The target is the BAH domain of the chromatin structure-remodeling complex subunit RSC2 from Saccharomyces cerevisiae.

Target sequence: ISYHVGDWALLRNQNDPQKPIVGQIFRLWKTPDGKQWLNACWYYRPEQTVHRVDRLFYKNEVMKTGQYRDHLVSNLVGKCYVIHFTRYQRGNPDMKLEGPLFVCEFRYNESDKIFNKIR

Starting antibody Fv, numbered sequentially along each chain: VH: QVQLVQSGAEVKKPGASVKVSCKASGYTFTSYGINWMRQAPGQGLEWMGWIDPGKGLPTYADKFQGRVTFTLDTSISTAYMELSRLRSDDTAVYYCAREDKIDDNTYIGFGIWGQGTLVTVSS VL: DVVMTQSPLSLPVTLGQPASISCRSSQSLLFSNGNTYLHWYLQKPGQSPQLLIYLASNRASGVPDRFSGSGSGTDFTLKISRVEAEDVGVYYCMQNLQLPFTFGQGTKLEIK

Predicted starting complex, target first:
Amino acid sequence: ISYHVGDWALLRNQNDPQKPIVGQIFRLWKTPDGKQWLNACWYYRPEQTVHRVDRLFYKNEVMKTGQYRDHLVSNLVGKCYVIHFTRYQRGNPDMKLEGPLFVCEFRYNESDKIFNKIR
Amino acid sequence: QVQLVQSGAEVKKPGASVKVSCKASGYTFTSYGINWMRQAPGQGLEWMGWIDPGKGLPTYADKFQGRVTFTLDTSISTAYMELSRLRSDDTAVYYCAREDKIDDNTYIGFGIWGQGTLVTVSS
Amino acid sequence: DVVMTQSPLSLPVTLGQPASISCRSSQSLLFSNGNTYLHWYLQKPGQSPQLLIYLASNRASGVPDRFSGSGSGTDFTLKISRVEAEDVGVYYCMQNLQLPFTFGQGTKLEIK
């Protein structure tokens, strides 16, 4: 399996191995010691946000964050796909995916605990 | 004009079921939660639970868990509440209400209510 | 469950005089975003409830200036500066911070 800039991927989550980190790859590079690195924009699952008790989420909804984090490429555990809510409303393509599908409608600001709609 | 219009009064025997409809108009049905309340004669309001018409699953108050079901028909902008195994103490006016919001982060309570549906349970 | 306790339960008032209704919650209704999830409703005789005050102190659309809400944390007050005949009914406080959402017992306002 090969990964490219712009791909959505699942990353090892040391705190909860059953819930991998959802990220979009923004950069790939190799350091002189031979280690391979990536930088990913993190997407939060609902349980990673502070929200009202009656805020419901779409099945497999994730929120885009401003968290860009470096990971070893060895921390990749698989591909995933994130469809923005606008595309989701037009109907998902009926094609076989090699990983889970997530829906994103909001950016989550962790400092202010606010959801902002992504246009 | 934003409104919720409920189905008419019902008379039921103990052990039966009742299904109350709540038809929404004047707004985008899938954008606001529908809450269900009841009010026994001469008594206060009691929240039964809610459903998000756009996002899926209902939430029921523990007291009604196992006896109440919330459903939808989004093609006609209608929510339904079904209460089973009726008892005489289920006699009440049942209300649907829309939970209003001023933005995607700020919910402001029940701004639009249906007219109420009297359900009488008597032997 | 968050218990909402209103007082008084019965409130006879002379037309043109002020009225005050208290609501106390068993837990703070302050959320981490700074909002206080306490709301007031009026149910006039034979009618559905209507929203009067949201988030403790904000008047809902179309609600006259004589209605005001105040309070924070666990103690809340609804005031009517000059009671009119149309204000007759049952007033409820309600919290929607924690499930289940809960109402106070109601305060019946009547004209003497």

All structures and binding outcomes here come from prediction, and none has been measured.

## Trial 1

For heavy p.Thr106Arg with p.Tyr107Ala, predicted binding is higher than for the starting design. The tyrosine rests against target Arg52, which the alanine only grazes, and heavy position 106 makes no lasting contact before or after. The contacts do not explain the gain. Both replacements are carried forward.

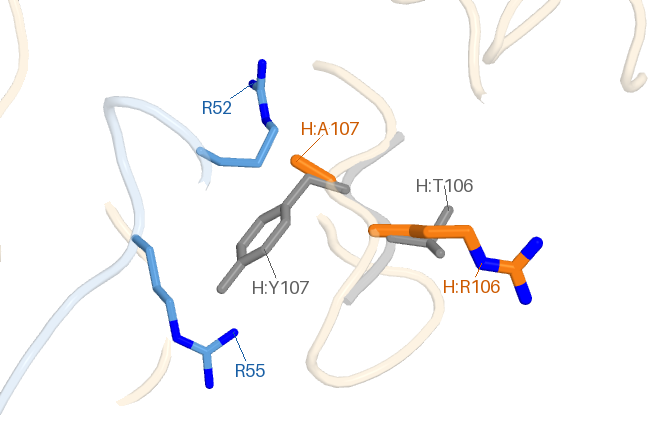
Heavy p.Thr106Arg and p.Tyr107Ala with target Arg52 and Arg55, showing old side chains in gray, new ones in orange and target residues in blue. Only one of the repeated predictions is pictured each time, with dashes for its possible hydrogen bonds; the text goes by what most predictions agree on, which may be fewer bonds.

## Trial 2

One would expect the heavy p.Thr59Met, p.Ile108Asn variant to bind slightly more tightly than the best design so far. The long, flexible methionine reaches target Asp54 and Leu56, where threonine has no stable contact, while heavy position 108 stays unengaged. The pose also shifts. Heavy Lys55 gains a salt bridge to target Glu61 and moves its hydrogen bond from the backbone of target Phe57 to that of Leu56. Heavy Leu57 takes over from heavy Asp52 against target Leu56, and heavy Asn105 loses its hydrogen bond to target Phe115. The added packing plausibly helps, though neither replacement is isolated. Both are kept.

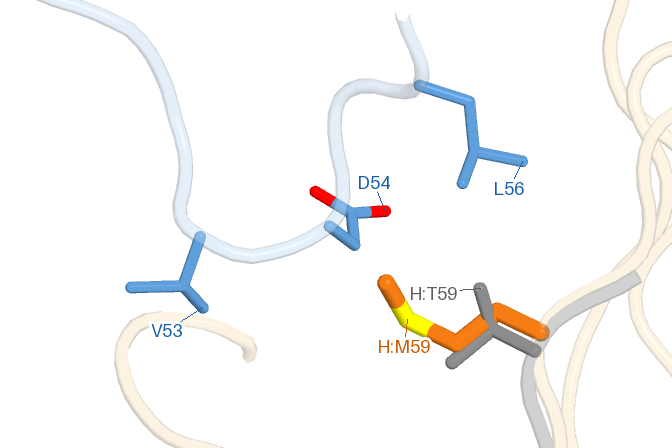
Heavy p.Thr59Met with target Val53, Asp54 and Leu56, the old binder overlaid on the new pose.

## Trial 3

The heavy p.Trp50Leu, p.Asp104Leu variant is set against the best design so far, and its computed binding is inferior. Tryptophan covers target Asp54 and Leu56 and hydrogen-bonds to the Asp54 backbone. Leucine, smaller and without a side-chain donor, keeps only the Asp54 packing. Heavy Leu104 also meets target Phe115 more loosely than the aspartate does. These losses seem to outweigh new contacts from heavy Lys55 and Asn105, and the pair is dropped.

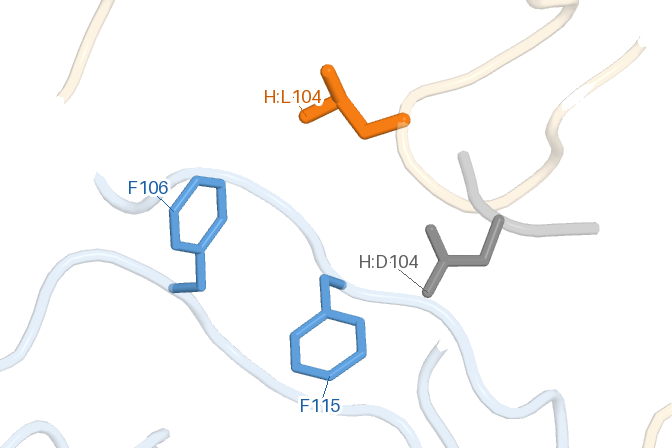
Heavy p.Asp104Leu with target Phe106 and Phe115, the old binder overlaid on the new pose.

## Trial 4

The binder bearing heavy p.Asp52Ile, heavy p.Glu99Ile and light p.Phe31Val is predicted to stick far worse than the best design so far. Beforehand, light Phe31 lies against target Val50 and His51, heavy Asp52 grazes target Leu56, and heavy Glu99 sits near target Asp54. Losing the aromatic ring may matter, but the variant has no reliable pose from which to judge. It is discarded.

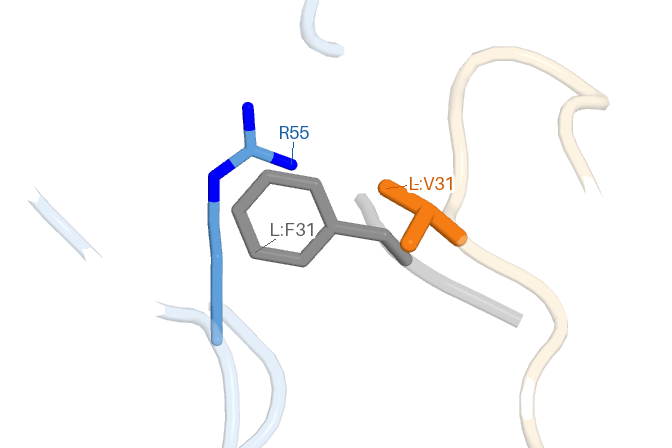
Light p.Phe31Val with target Arg55, the old binder overlaid on the new pose.

## Trial 5

For heavy p.Glu99Ser with p.Lys101Glu, predicted binding holds about steady. Serine removes a negative charge near target Asp54, and heavy position 101 has no lasting contact with either charge. Heavy Asp103 and Asn105 gain packing against target Phe106 and Phe115, respectively. Any relief of repulsion appears small or offset, and the pair is not adopted.

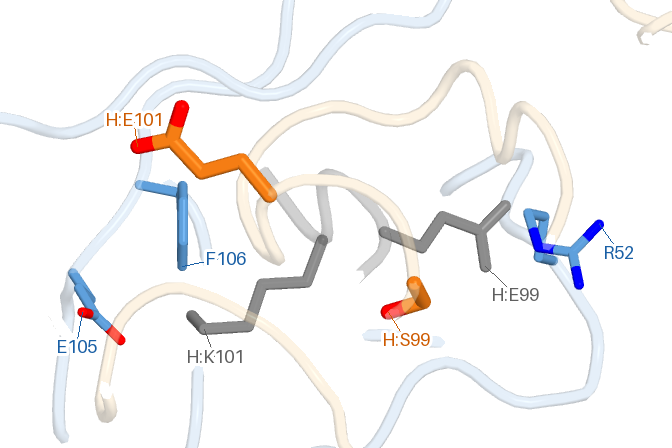
Heavy p.Glu99Ser and p.Lys101Glu with target Arg52, Glu105 and Phe106.

## Trial 6

One would expect the heavy p.Lys55Arg, p.Ala107Tyr variant to bind more weakly than the best design so far. Arginine retains contact with target Tyr58 and Glu61, reaches Phe85 and adds a salt bridge to Glu105, but gives up lysine's hydrogen bond to the target Leu56 backbone. Alanine and tyrosine at heavy position 107 both lean on target Arg52. A richer set of contacts need not improve a prediction, and neither replacement is kept.

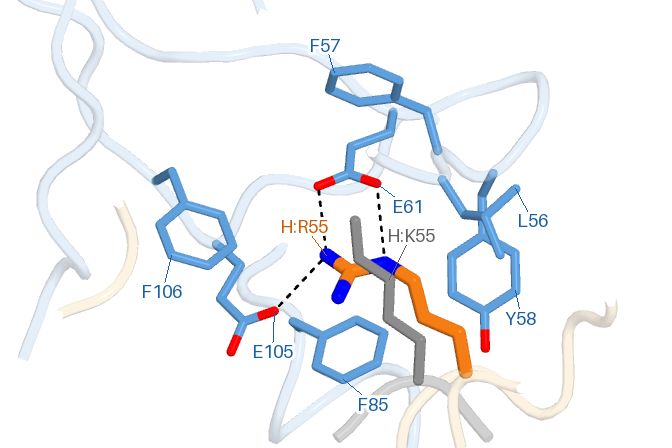
Heavy p.Lys55Arg with target Leu56, Tyr58, Glu61, Phe85 and Glu105.

## Trial 7

The heavy p.Gly56Glu, p.Pro58Ala, p.Gly109Ile variant is compared with the best design so far, and its modelled binding is far inferior. Neither glycine holds the target, and the proline only brushes target Leu56. The variant cannot be placed with confidence and is dropped. Glycine permits tight turns that larger residues resist, so altered loop shape is a possible cause.

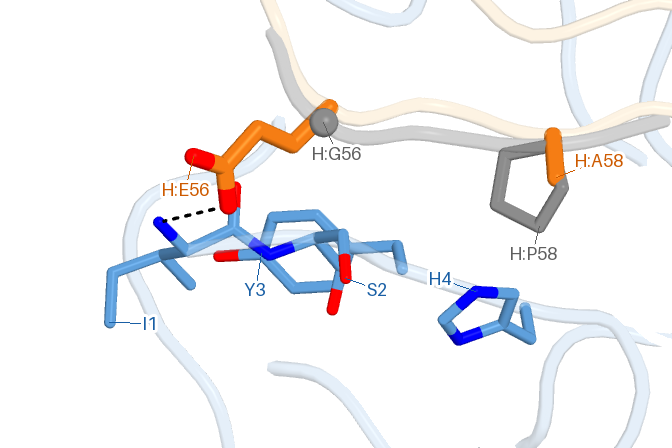
Heavy p.Gly56Glu and p.Pro58Ala with target Ile1, Ser2, Tyr3 and His4, the old binder overlaid on the new pose.

## Trial 8

The binder bearing heavy p.Ser31Asp, p.Pro58Ala and p.Glu99Ser is predicted to stick better than the best design so far. Where heavy Ser31 scarcely reaches target Lys117, aspartate forms a salt bridge. Heavy Ser99 removes the like charge near target Asp54, and heavy Ala58 brushes target Leu56 as proline does. Heavy Asp103 also settles against target Phe106. Since the pair containing p.Glu99Ser is neutral in trial 5, the salt bridge is a likely but unproven source of the gain. All three are carried forward.

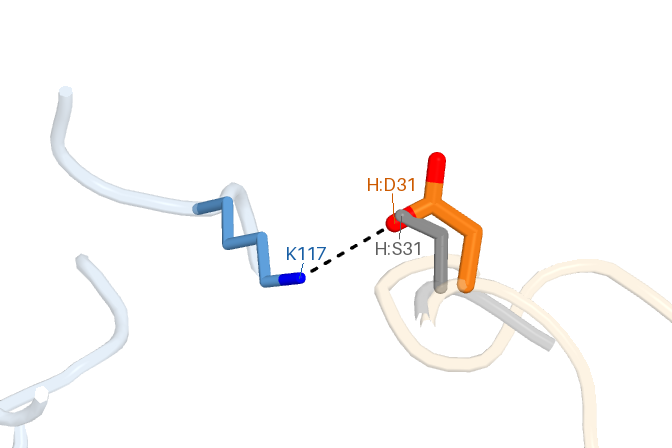
Heavy p.Ser31Asp with target Lys117.

## Trial 9

For heavy p.Lys55Arg with p.Lys101Tyr, computed binding is lower. The tyrosine makes new contacts with target Arg52, Asp54 and Arg55. The arginine again bridges to target Glu61 and Glu105, but brings its positive charge close to target Arg55, and heavy Asp103 leaves target Phe106. Repulsion and lost packing may outweigh the additions here. The pair is set aside.

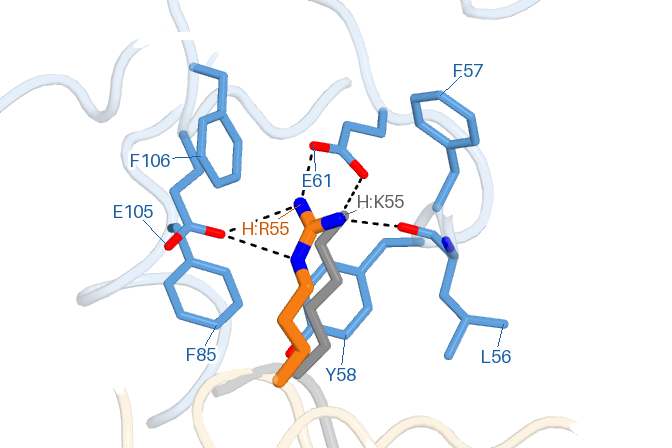
Heavy p.Lys55Arg with target Tyr58, Glu61, Phe85, Glu105 and Phe106.

## Trial 10

One would expect the variant with heavy p.Gly54Leu and light p.Asn96Asp to bind about as tightly as the best design so far. Both positions keep their backbone hydrogen bonds, to target Gln89 and Arg52 respectively. Leucine adds packing against target Phe85, and aspartate a salt bridge to target Arg52. The cost of stripping water from the charges may cancel the benefit. Neither is adopted.

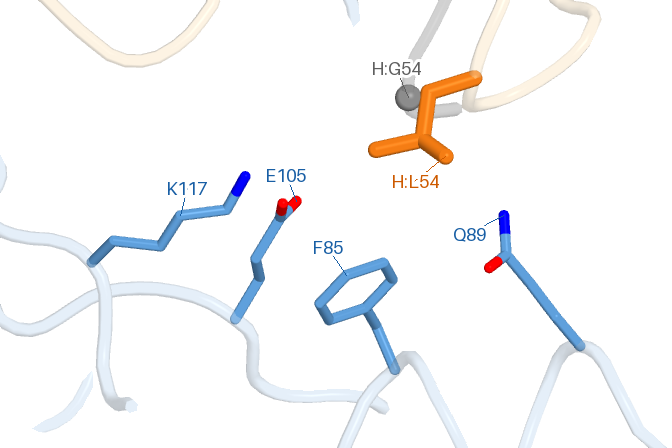
Heavy p.Gly54Leu with target Phe85, Gln89, Glu105 and Lys117.

## Trial 11

Set against the best design so far, the heavy p.Met59Thr, p.Lys101Glu variant is far inferior in predicted binding. The short threonine loses target Asp54 and only skims Leu56, while the glutamate hardly reaches target Arg119. New polar contacts from heavy Asp103 and Asp104 do not compensate. Because p.Lys101Glu is tolerated in trial 5, the missing methionine is the likelier cause. Both replacements are rejected.

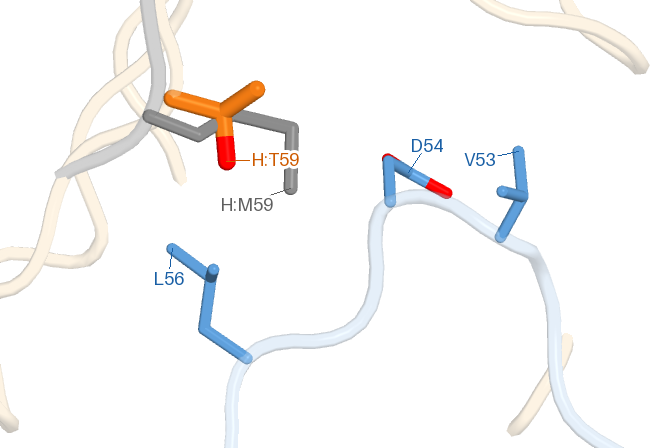
Heavy p.Met59Thr with target Val53, Asp54 and Leu56.

## Trial 12

The binder bearing heavy p.Trp50Tyr, heavy p.Asn105Trp and light p.Phe101Gln is expected to stick far worse than the best design so far. Heavy Trp50 and light Phe101 both press against target Asp54, while heavy Asn105 touches target Phe115 and hydrogen-bonds to the Lys113 backbone. With both patches altered, no dependable pose emerges, and the blame cannot be divided. Nothing is kept.

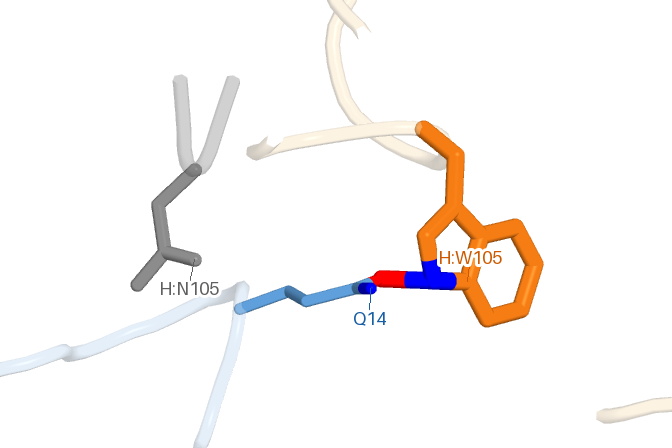
Heavy p.Asn105Trp with target Gln14, the old binder overlaid on the new pose.

## Trial 13

For heavy p.Met59Leu with light p.Leu99Met, modelled binding is lower. Light position 99 contacts target Val53 either way, but heavy Leu59 keeps only target Asp54 and loses Leu56. A new salt bridge from heavy Asp104 to target Arg52 does not rescue the variant, which is dropped. Methionine's unbranched reach seems to offer something that hydrophobicity alone does not.

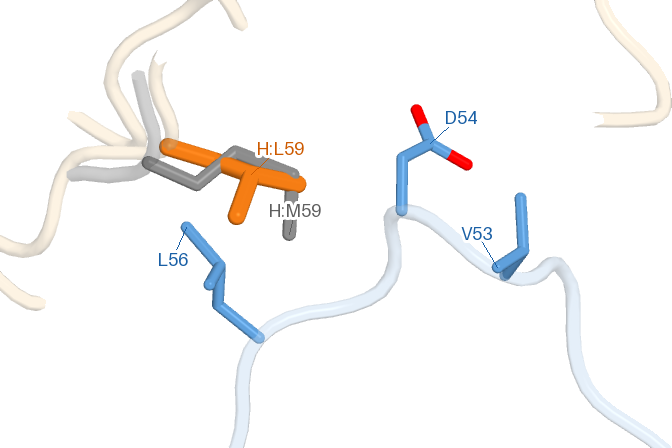
Heavy p.Met59Leu with target Val53, Asp54 and Leu56.

## Trial 14

One would expect the heavy p.Gly54Ile, p.Asp103Ile variant to bind far more weakly than the best design so far. The glycine backbone hydrogen-bonds to target Gln89, and the aspartate rests on target Phe106. Isoleucine branches next to the backbone and could strain either loop, but the new pose is too uncertain to tell. The variant is discarded.

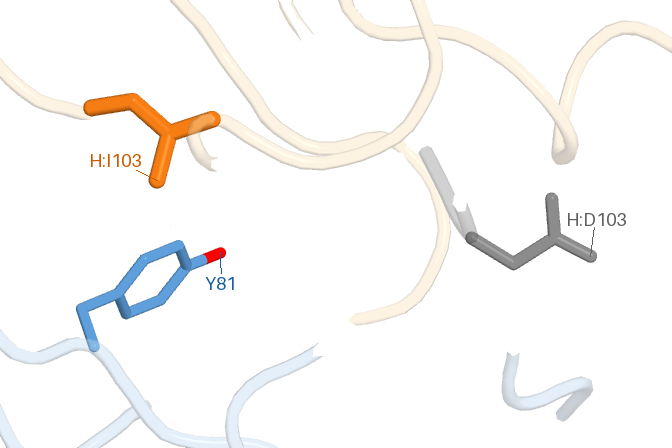
Heavy p.Asp103Ile with target Tyr81, the old binder overlaid on the new pose.

## Trial 15

The variant with heavy p.Lys55Leu, heavy p.Met59Phe and light p.Phe31Leu is set against the best design so far, and its computed binding is far inferior. Leucine cannot reproduce lysine's salt bridge to target Glu61 or its hydrogen bond to target Leu56. The other replacements reshape side chains that cover target Asp54, Leu56, Val50 and His51. No trustworthy pose separates these effects, and all three are dropped.

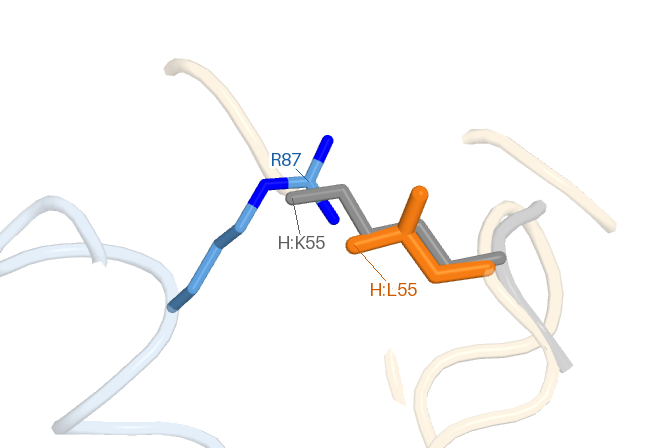
Heavy p.Lys55Leu with target Arg87, the old binder overlaid on the new pose.

## Trial 16

The binder bearing heavy p.Gly54Val and light p.Leu99Tyr is predicted to stick far worse than the best design so far. The original residues contact target Gln89 and Val53, respectively, whereas the variant has no reliable placement. Valine shares isoleucine's branching near the backbone, which the leucine tolerated in trial 10 lacks. Tyrosine could equally be too bulky beside target Val53. Neither is kept.

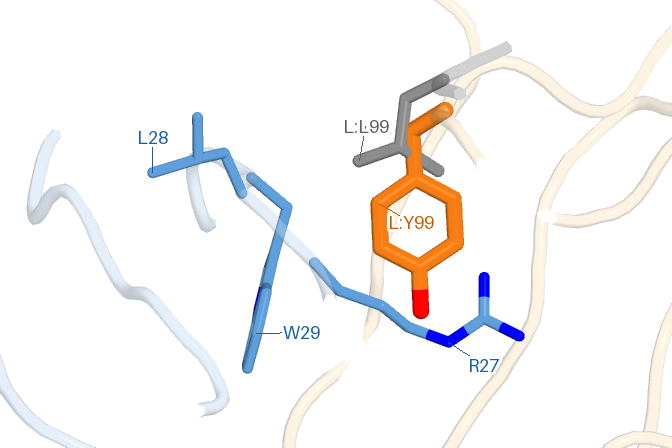
Light p.Leu99Tyr with target Arg27, Leu28 and Trp29, the old binder overlaid on the new pose.

## Trial 17

For heavy p.Met59Tyr with light p.Phe101Thr, predicted binding is far lower. Both old side chains lie against target Asp54, and neither new one holds the target. Heavy Trp50 also loses its grip on that aspartate, and light Asn96 its hydrogen bond to target Arg52. This suggests that the contacts around this target loop support one another. The pair is rejected.

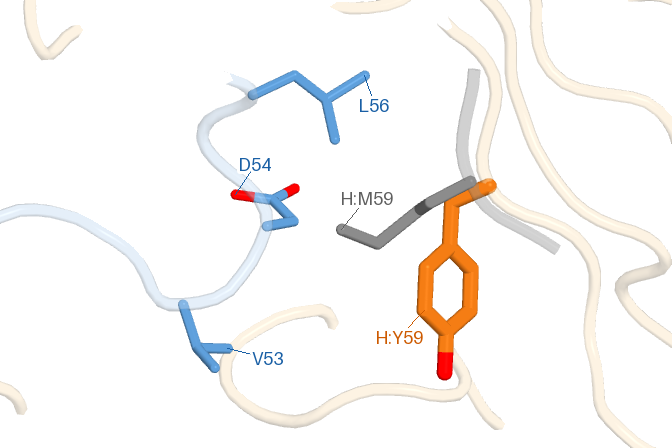
Heavy p.Met59Tyr with target Val53, Asp54 and Leu56.

## Trial 18

One would expect the variant with heavy p.Lys55Arg and light p.Phe101Leu to bind far more weakly than the best design so far. Arginine gains target Glu105, but loses the hydrogen bond to target Leu56 and approaches target Arg55. Leucine fails to replace the ring against target Asp54, and light Tyr37 and Asn96 both release target Arg52. This loosening of the light chain may explain a steeper fall than in trials 6 and 9. Neither replacement is retained.

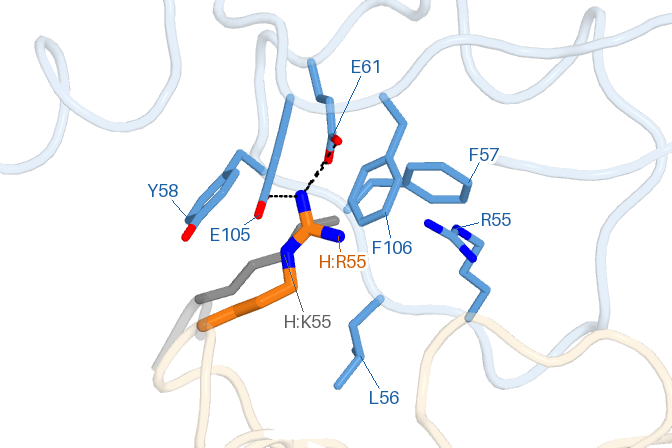
Heavy p.Lys55Arg with target Arg55, Leu56, Tyr58, Glu61 and Glu105.

## Trial 19

Compared with the best design so far, the heavy p.Asp52Ile, p.Asp103Ile variant is far inferior in modelled binding. Heavy Asp52 only skims target Leu56, and heavy Asp103 lies against target Phe106. The variant yields no credible pose and is dropped. Such modest contacts hardly explain the loss, so either aspartate may help shape its loop.

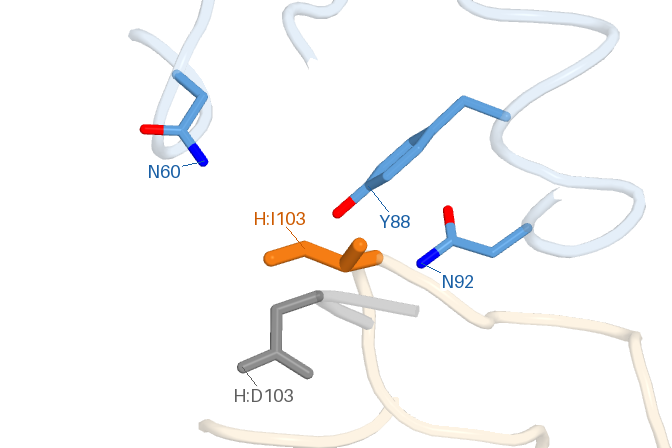
Heavy p.Asp103Ile with target Asn60, Tyr88 and Asn92, the old binder overlaid on the new pose.

## The resulting design

The best design overall comes from trial 8. It carries heavy p.Ser31Asp, p.Pro58Ala, p.Thr59Met, p.Glu99Ser, p.Thr106Arg, p.Tyr107Ala and p.Ile108Asn, with the light chain unchanged. Its predicted binding is far better than that of the starting design, and its interface is modelled with moderate confidence.

Final sequence: VH: QVQLVQSGAEVKKPGASVKVSCKASGYTFTDYGINWMRQAPGQGLEWMGWIDPGKGLAMYADKFQGRVTFTLDTSISTAYMELSRLRSDDTAVYYCARSDKIDDNRANGFGIWGQGTLVTVSS VL: DVVMTQSPLSLPVTLGQPASISCRSSQSLLFSNGNTYLHWYLQKPGQSPQLLIYLASNRASGVPDRFSGSGSGTDFTLKISRVEAEDVGVYYCMQNLQLPFTFGQGTKLEIK

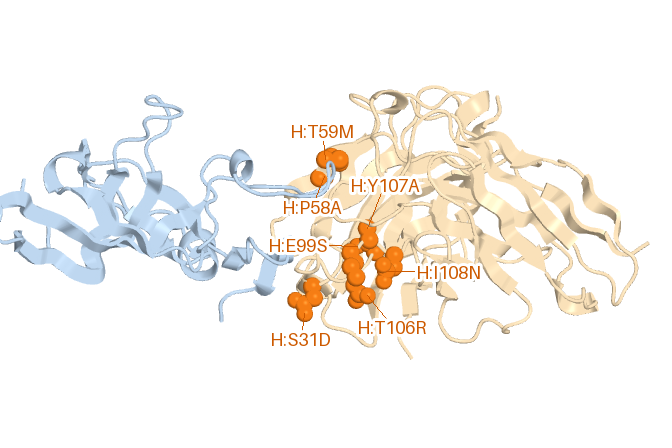
The final complex, with the target pale blue, the binder pale orange and side chains that differ from the start as orange spheres.

## What the predictions favor

The predictions favor close packing around the target loop from Val50 to Tyr58. Target Asp54 and Leu56 are best served by tryptophan at heavy position 50 and flexible methionine at heavy position 59, with the ring of light Phe101 also against Asp54. Light Phe31, Tyr37 and Leu99 supply aromatic and aliphatic surface for target Val50 through Val53, while the backbone of light Asn96 and the small heavy Ala107 meet target Arg52.

Around this core, the favored design pairs heavy Lys55 with target Glu61 and heavy Asp31 with target Lys117. It also keeps the small polar heavy Asp103 and Asn105 beside target Phe106 and Phe115.

Because replacements are always tested in groups, the cautions are inferences. The predictions argue against threonine, leucine or aromatic rings at heavy position 59, arginine or leucine at heavy position 55, and smaller side chains at heavy position 50 or light positions 31 and 101. They also disfavor valine or isoleucine at heavy position 54 and isoleucine in place of heavy Asp52 or Asp103. Preserving the fit around the central target loop appears to matter more than adding contacts at its edges.